The target was a VRR-NUC domain-containing protein from Bacillota.

Target sequence (residues cited without a prefix): MRESTLERRLEREVRRLGGKAPKWVSPGNRGVPDRLVILPGGRTVYVELKAPGKPLQPLQRKWAKTLQELGHEVYKIDSNDDIDRFIAEVSGKAGDAR

Starting antibody Fv (heavy chain H: and light chain L:, each numbered sequentially): VH: QVQLQESGPGLVKPSETLSLTCTVSGFSINESLWHWVRQAPGKGLEWLGVIYNRGNTFYNTPFTSRLTISVDTSKNQFSLKLSSVTAADTAVYYCARLYDGSLAHWGQGTLVTVSS VL: EIVLTQSPDFQSVTPKEKVTITCRASQSDDGQLHWYQQKPDQSPKLLIKHDSELVSGIPSRFSGSGSGTDFTLTINSLEAEDAATYYCQQQDVLTGTFGQGTKLEIK

In silico complex, binder last:
Amino acid sequence: MRESTLERRLEREVRRLGGKAPKWVSPGNRGVPDRLVILPGGRTVYVELKAPGKPLQPLQRKWAKTLQELGHEVYKIDSNDDIDRFIAEVSGKAGDAR
Amino acid sequence: QVQLQESGPGLVKPSETLSLTCTVSGFSINESLWHWVRQAPGKGLEWLGVIYNRGNTFYNTPFTSRLTISVDTSKNQFSLKLSSVTAADTAVYYCARLYDGSLAHWGQGTLVTVSS
Amino acid sequence: EIVLTQSPDFQSVTPKEKVTITCRASQSDDGQLHWYQQKPDQSPKLLIKHDSELVSGIPSRFSGSGSGTDFTLTINSLEAEDAATYYCQQQDVLTGTFGQGTKLEIK
Repeated sequence: MRESTLERRLEREVRRLGGKAPKWVSPGNRGVPDRLVILPGGRTVYVELKAPGKPLQPLQRKWAKTLQELGHEVYKIDSNDDIDRFIAEVSGKAGDAR
Repeated sequence: QVQLQESGPGLVKPSETLSLTCTVSGFSINESLWHWVRQAPGKGLEWLGVIYNRGNTFYNTPFTSRLTISVDTSKNQFSLKLSSVTAADTAVYYCARLYDGSLAHWGQGTLVTVSS
Repeated sequence: EIVLTQSPDFQSVTPKEKVTITCRASQSDDGQLHWYQQKPDQSPKLLIKHDSELVSGIPSRFSGSGSGTDFTLTINSLEAEDAATYYCQQQDVLTGTFGQGTKLEIK
């Protein structure tokens, strides 16, 4: 599975939740997560997309830890199963009509 | 190998609640999204809903008022309850596992008949 | 809300023929489409995922193609065991939609 296929699927699934998943680029700050997932209700989370089986690089791990210590959510996605779990987690609804 | 098996009463009276359980073996129920699909006799497949690990559930729109899907992690099972049934709810009910974006694993199905 | 419409609803076919089944989505949303085979009194079996990816263990005479709103399942050189009902499906994380099905029978 190519990373670009996962990117398109993530964007589509987030759009179905009423959100957006733009690329995030921070010049001068290598290793930031490459996506912001912006959801209704003011929730924004960070996502690292990787080709299947690719680990986070050291700078990416540092940024993920820093963001988490500041109270932000960071997810790594490297498979369709990761997308499935991520979307189910951030949708936030249980047992109720949508 | 993941195996799914539906179980429950095969006959339910109108206006009562249809209740089914799917027993999952060979895989932890905590690690996937689990679906219910049904098929009325001679008809097509109809997606009902999905549950994830922590009890997060999502239902097909026509069923939102009548359908409850739940998980019992200690038994590695998930369940379906459909309230206020009519003859239109007579169907074969399947449980299925979402894997790699598609429904890759299915139970054998169980027929539930709604009749007086 | 996406509706999947298959064509034809029913087809009587001869072994060795090439068979084509179509699935049209009511909206283009870059979703991926899956194909299932269901034989009488059996559970559906996944054949093709992600538009065109053949599932491991499925015979190579099956293929999927298409994108956007128009999708096709092809059986190249039909065998008697392929008599079944075929469904297209769009499975999003939180919702799923099946086509109405296409029944193939052997003459």

Every complex here was modelled, and every binding outcome was a prediction rather than a measurement.

The first design carried the replacement L:D92N and was superior by the score to the starting sequence. In CDR-L3, the aspartate had formed salt bridges with R12 and R16, but it had also lain close to the like charge of E13. Asparagine gave up the salt bridges while still resting against R16, and L:D30 gained a backbone hydrogen bond to R12. On this helical patch of mixed charge, relief from repulsion may have outweighed the lost ion pairs. This design became the parent sequence.

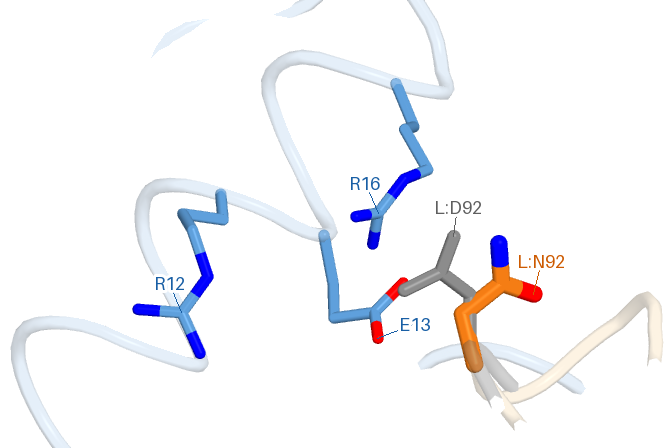
L:D92N beside R12, E13 and R16, with the old side chain in gray, the new one in orange and target residues in blue. Only one of the repeated predictions is pictured each time, with dashes for its possible hydrogen bonds; only those that persist from model to model count as bonds in the text.

H:F58D together with L:G31A was predicted to be severely damaging. The CDR-H2 phenylalanine had lain against S91, whereas the CDR-L1 glycine had made no lasting contact with the target. The variant could not be placed reliably. Trading an aromatic surface for a small charged group seemed the likelier cause, although the two replacements were not separated.

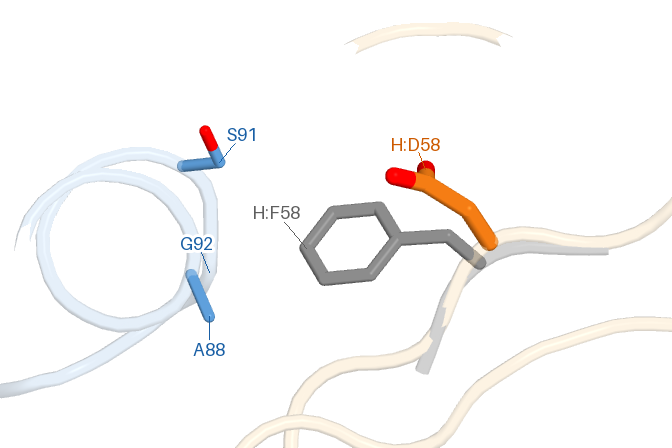
H:F58D overlaid on the parent's pose, near A88, S91 and G92.

A design combining H:N56G, H:F58D and L:L54S was far inferior by the score. In the parent sequence, H:N56 had hydrogen-bonded to the backbone of A88, near the contact of H:F58 with S91, while L:L54 in CDR-L2 had no regular partner. No dependable binding mode emerged, plausibly because two neighboring CDR-H2 contacts had been stripped away at once.

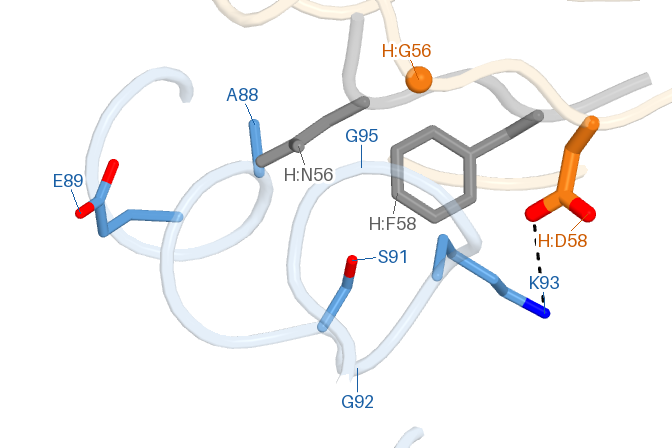
H:F58D and H:N56G with A88, E89, S91 and G92.

The replacements H:N56Y, L:D29Y and L:V93K were computed to be strongly unfavorable as a set. They removed the amide that bonded to A88, a CDR-L1 carboxylate that paired with R12 and R16 despite the nearby E13, and a CDR-L3 valine that nestled against E13, D84 and I87. Each incoming side chain was larger and chemically different. With the resulting complex uncertain, none could be singled out.

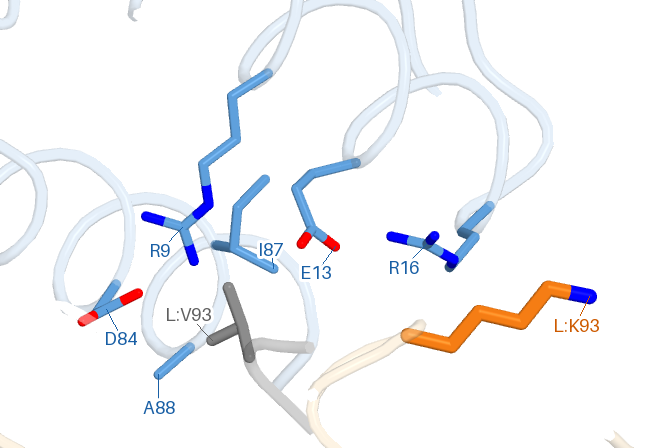
L:V93K superimposed on the parent's pose, among E13, R16, D84 and I87.

On its own, L:V93D was predicted to be highly damaging. The valine had fitted against E13, D84 and I87, whereas the variant found no well-defined arrangement. Aspartate is similar in size, so chemistry was the probable cause: it would bring a negative charge next to two target carboxylates and deprive I87 of a nonpolar neighbor.

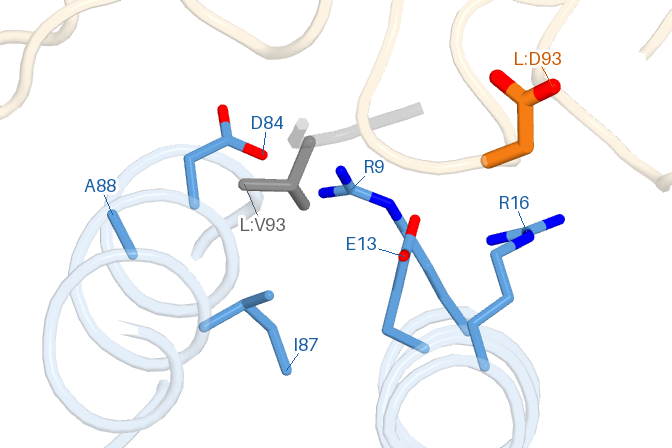
L:V93D set onto the parent's pose, with E13, D84 and I87.

The design bearing H:Y52I was inferior by the score. The CDR-H2 tyrosine had stretched across R85, A88 and E89, but isoleucine reached only A88. Elsewhere, H:E31 lost its backbone hydrogen bond to R85, and H:L33 lost its packing against D84 and R85. The broad ring thus appeared both to cover this helix and to help seat CDR-H1 against it.

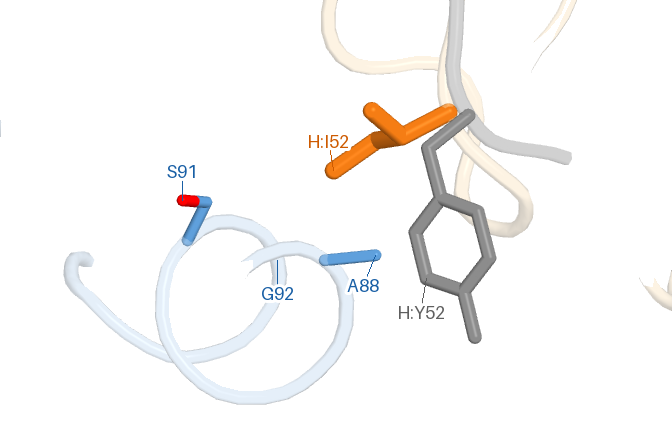
H:Y52I near A88, S91 and G92, with the old binder overlaid on the new pose.

H:R54W, H:F58Y and H:Y99H were together predicted to be tolerated, with no clear gain or loss. In CDR-H2, tryptophan gave up the arginine's salt bridge to E89 and found no steady partner. Tyrosine preserved the phenylalanine's contact with S91, and histidine in CDR-H3 hydrogen-bonded to D81 where H:Y99 had packed. Retaining rings at the latter two positions may have preserved the fit, though opposing effects could also have cancelled. The parent sequence was unchanged.

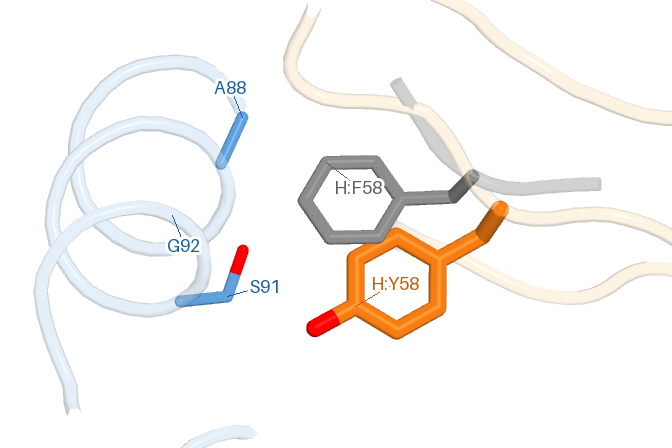
H:F58Y alongside A88, S91 and G92.

The pair H:L33E and H:L98D was computed to be very unfavorable. H:L33 in CDR-H1 had touched D84, R85 and A88, and H:L98 in CDR-H3 had also leaned on D84. Modelling gave no trustworthy placement for the variant. Two new carboxylates around D84 would be expected to repel it and to be costly to remove from water.

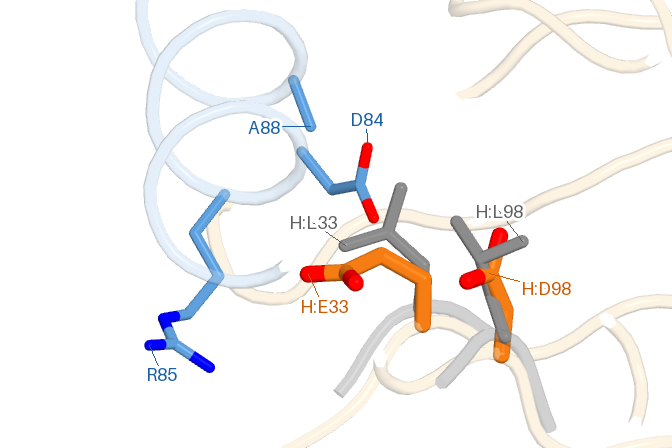
H:L33E and H:L98D overlaid on the parent's pose, facing D84, R85 and A88.

With H:N56Y and H:G101Y, the next design was far inferior by the score. The asparagine had bonded to the backbone of A88, and the CDR-H3 glycine had only grazed N80, D81 and D84. A position so near the target may have had no room for a ring, but the complex was unresolved, and either tyrosine could have been responsible.

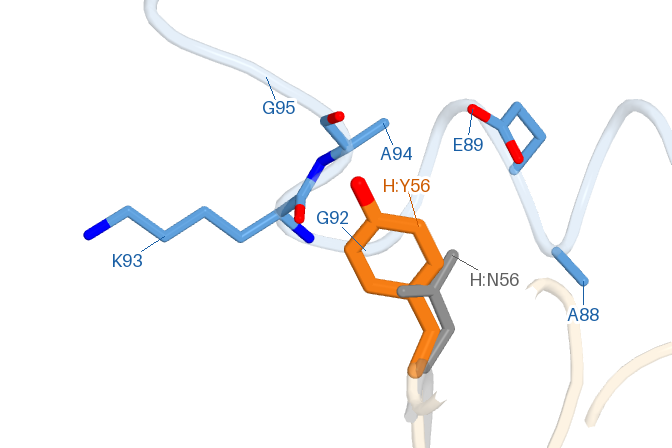
H:N56Y placed on the parent's pose, near A88, E89, G92 and K93.

Combining H:N56I with H:F58S was predicted to be severely damaging. Isoleucine exchanged the hydrogen bond to A88 for packing against A88 and G92, while serine failed to maintain the contact with S91. In the other chain, L:L94 lost its hold on I87. Removal of the ring may have loosened this end of the interface, although this design alone could not apportion the loss.

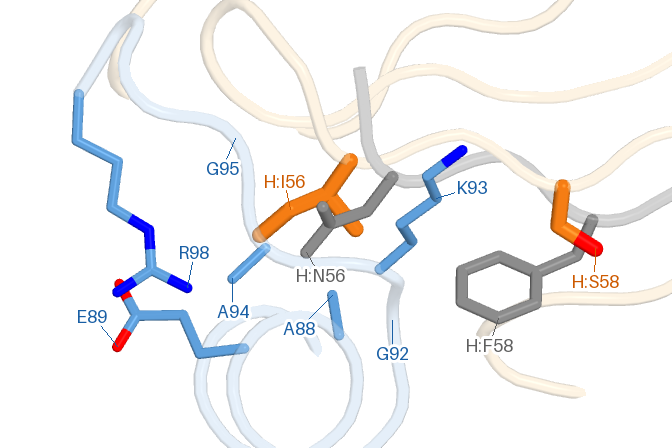
H:N56I and H:F58S with A88, E89, G92 and K93.

A design with H:L98R, L:V93K and L:L94V was computed to be highly unfavorable. H:L98 had rested on D84, L:V93 on E13, D84 and I87, and L:L94 on I87. The variant's contacts could not be established. Although positive charges might seem to suit these acidic neighbors, long charged side chains may have fitted poorly where compact nonpolar ones had packed.

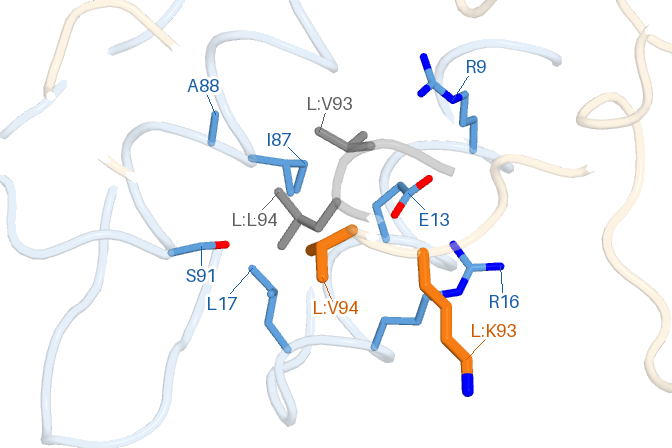
L:V93K and L:L94V superimposed on the parent's pose, near E13, R16, I87 and A88.

L:G31A and L:T95S, made together, were predicted to be advantageous. Neither original residue had engaged the target steadily. Now the alanine lay against R12, and the serine in CDR-L3 hydrogen-bonded to R16. A backbone hydrogen bond to R12 shifted from L:D30 to L:D29, and L:N92 gained its own hydrogen bond to that arginine. These small adjustments apparently let the light-chain loops fit more closely around the two arginines. Both entered the parent sequence.

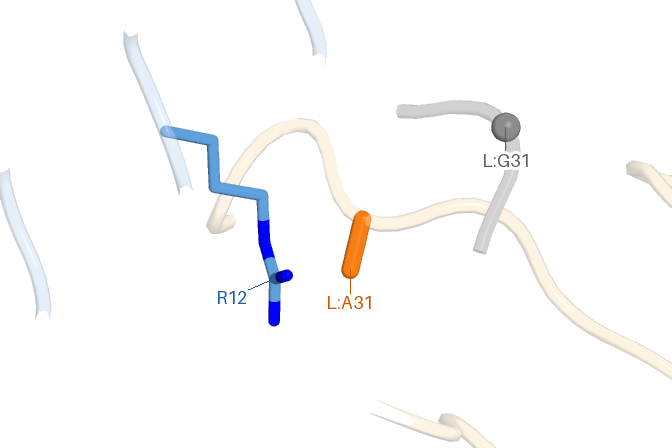
L:G31A beside R12, with the old binder overlaid on the new pose.

The set H:N53G, H:L98I and H:S102T was computed to be favorable. Neither H:53 in CDR-H2 nor H:102 in CDR-H3 had a lasting target partner before or after, and isoleucine merely brushed D84 where leucine had packed. The contacts did not explain the gain. All three replacements were carried forward.

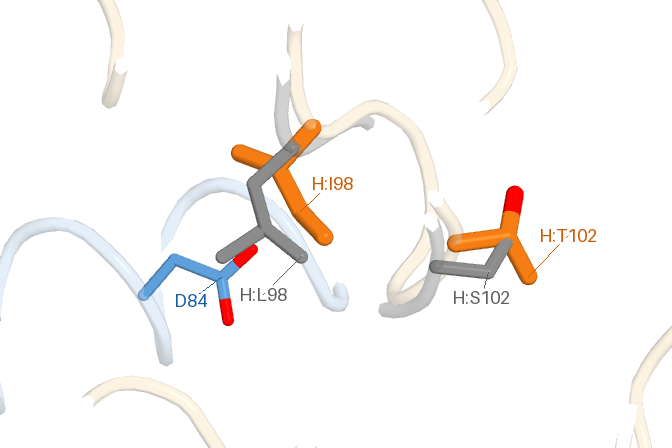
H:L98I and H:S102T shown with D84.

H:N56I alone was predicted to be neutral. The hydrogen bond to the backbone of A88 gave way to packing against G92, just beyond the helix. That bond therefore seemed replaceable, which pointed to H:F58S as the main liability in the earlier pairing. The parent sequence retained asparagine.

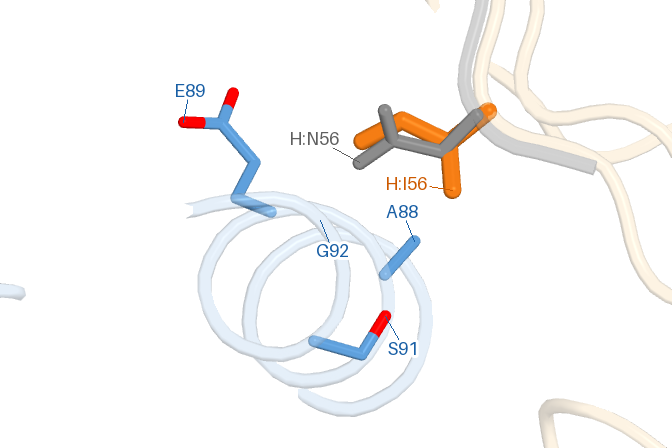
H:N56I near A88, E89, S91 and G92.

Pairing L:A31G with L:N92R gave a design inferior by the score. Glycine lost the packing against R12. Arginine still touched R16, but brought a like charge beside it and gave up the asparagine's hydrogen bond to R12. L:S95 also lost its bond to R16, and a new one from L:Q32 to R9 apparently did not compensate.

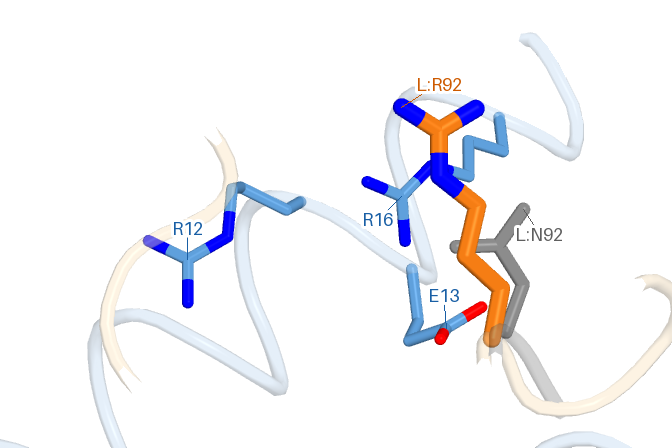
L:N92R with R12, E13 and R16.

H:Y52L with L:A31S was computed to be unfavorable. Leucine retained contact with A88 and E89 but, like isoleucine, missed R85. Serine hydrogen-bonded to R12 where alanine had packed, and L:D30 regained its backbone bond to that residue. However, L:D29 lost its salt bridge to R12, and L:N92 and L:S95 lost their hydrogen bonds to R12 and R16. Either site could have accounted for the decline.

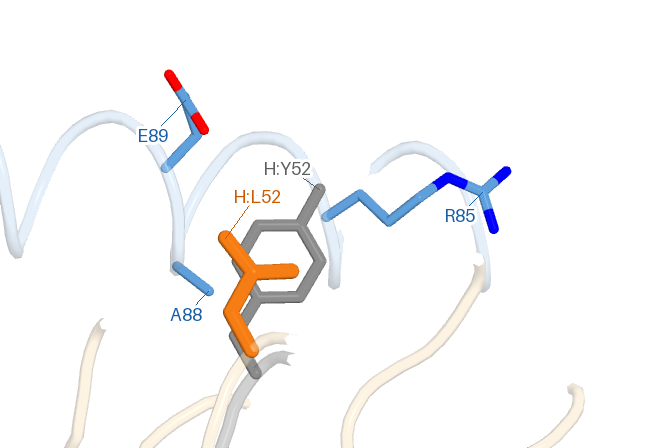
H:Y52L facing R85, A88 and E89.

Together, H:G53L, H:I98L and L:N92E were predicted to be damaging. H:53 still had no steady partner, and leucine restored packing against D84. Glutamate traded the hydrogen bond to R12 for salt bridges with R12 and R16, but approached E13 as the original aspartate had, while L:S95 lost its bond to R16. This fitted a preference for a neutral residue at L:92, though the heavy-chain replacements may have contributed.

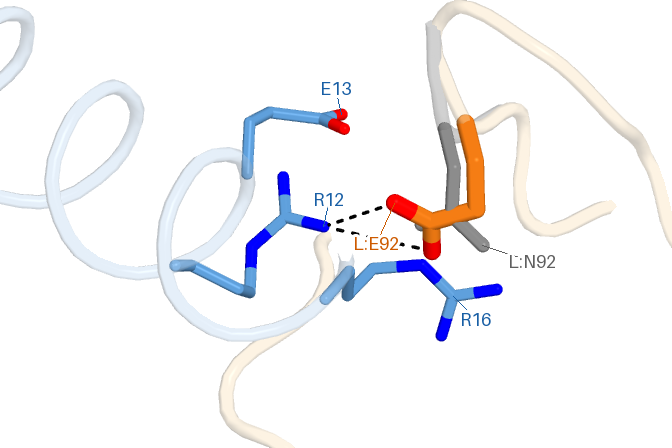
L:N92E beside R12, E13 and R16.

The CDR-L3 replacements L:Q91W, L:N92Q and L:V93Y were computed to be strongly unfavorable. L:Q91 had skimmed R9, L:N92 had engaged R12 and R16, and L:V93 had packed against E13, D84 and I87, with a backbone hydrogen bond to E13. No reliable complex emerged, perhaps because three larger side chains in a row crowded the loop.

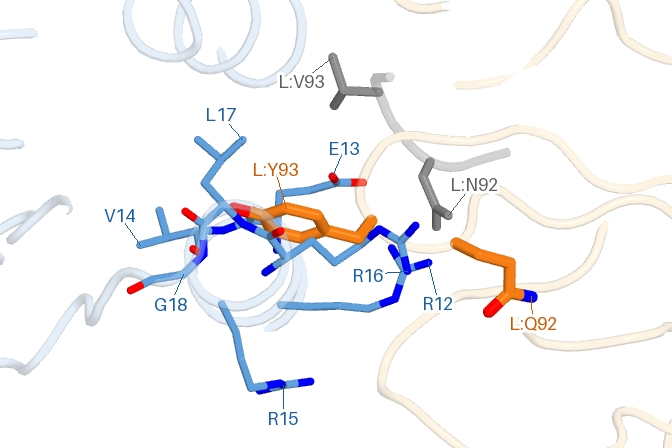
L:V93Y and L:N92Q set onto the parent's pose, near R12, E13, R16 and L17.

The best design overall carried L:D92N, L:G31A, L:T95S, H:N53G, H:L98I and H:S102T. It was far superior by the score to the starting sequence, and its interface was modelled with confidence.

Final sequence: VH: QVQLQESGPGLVKPSETLSLTCTVSGFSINESLWHWVRQAPGKGLEWLGVIYGRGNTFYNTPFTSRLTISVDTSKNQFSLKLSSVTAADTAVYYCARIYDGTLAHWGQGTLVTVSS VL: EIVLTQSPDFQSVTPKEKVTITCRASQSDDAQLHWYQQKPDQSPKLLIKHDSELVSGIPSRFSGSGSGTDFTLTINSLEAEDAATYYCQQQNVLSGTFGQGTKLEIK

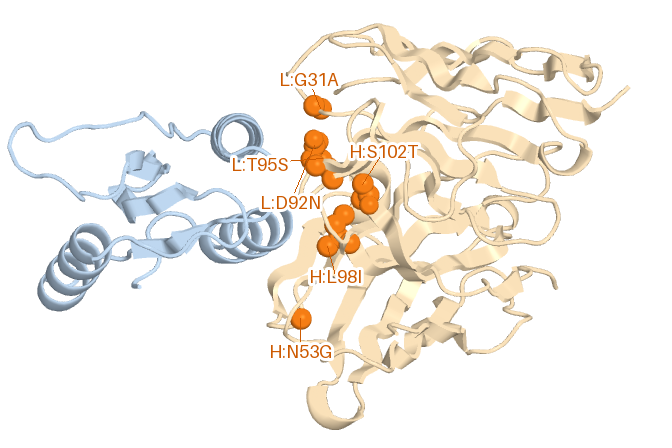
The whole final complex, with the target in pale blue, the binder in pale orange and side chains that differ from the start as orange spheres.

The predictions favored a binder spanning two helical stretches of the target. Around R12, E13 and R16, the best design kept the salt bridges of L:D29 and added compact neutral partners: alanine at L:31, asparagine at L:92 and serine at L:95. Along D84 to A88, it used aliphatic side chains at H:L33, L:V93 and L:L94 and the broad ring of H:Y52. H:Y99 and H:D100 met D81 and N80, and a ring at H:58, either phenylalanine or tyrosine, appeared to suit S91. H:56 accepted asparagine or isoleucine.

The predictions most directly disfavored aspartate at L:93 and shortening H:Y52 to isoleucine. Combined replacements also suggested avoiding either charge at L:92, lysine or a ring at L:93, carboxylates facing D84, small polar residues at H:58, and tyrosine at H:56 or H:101.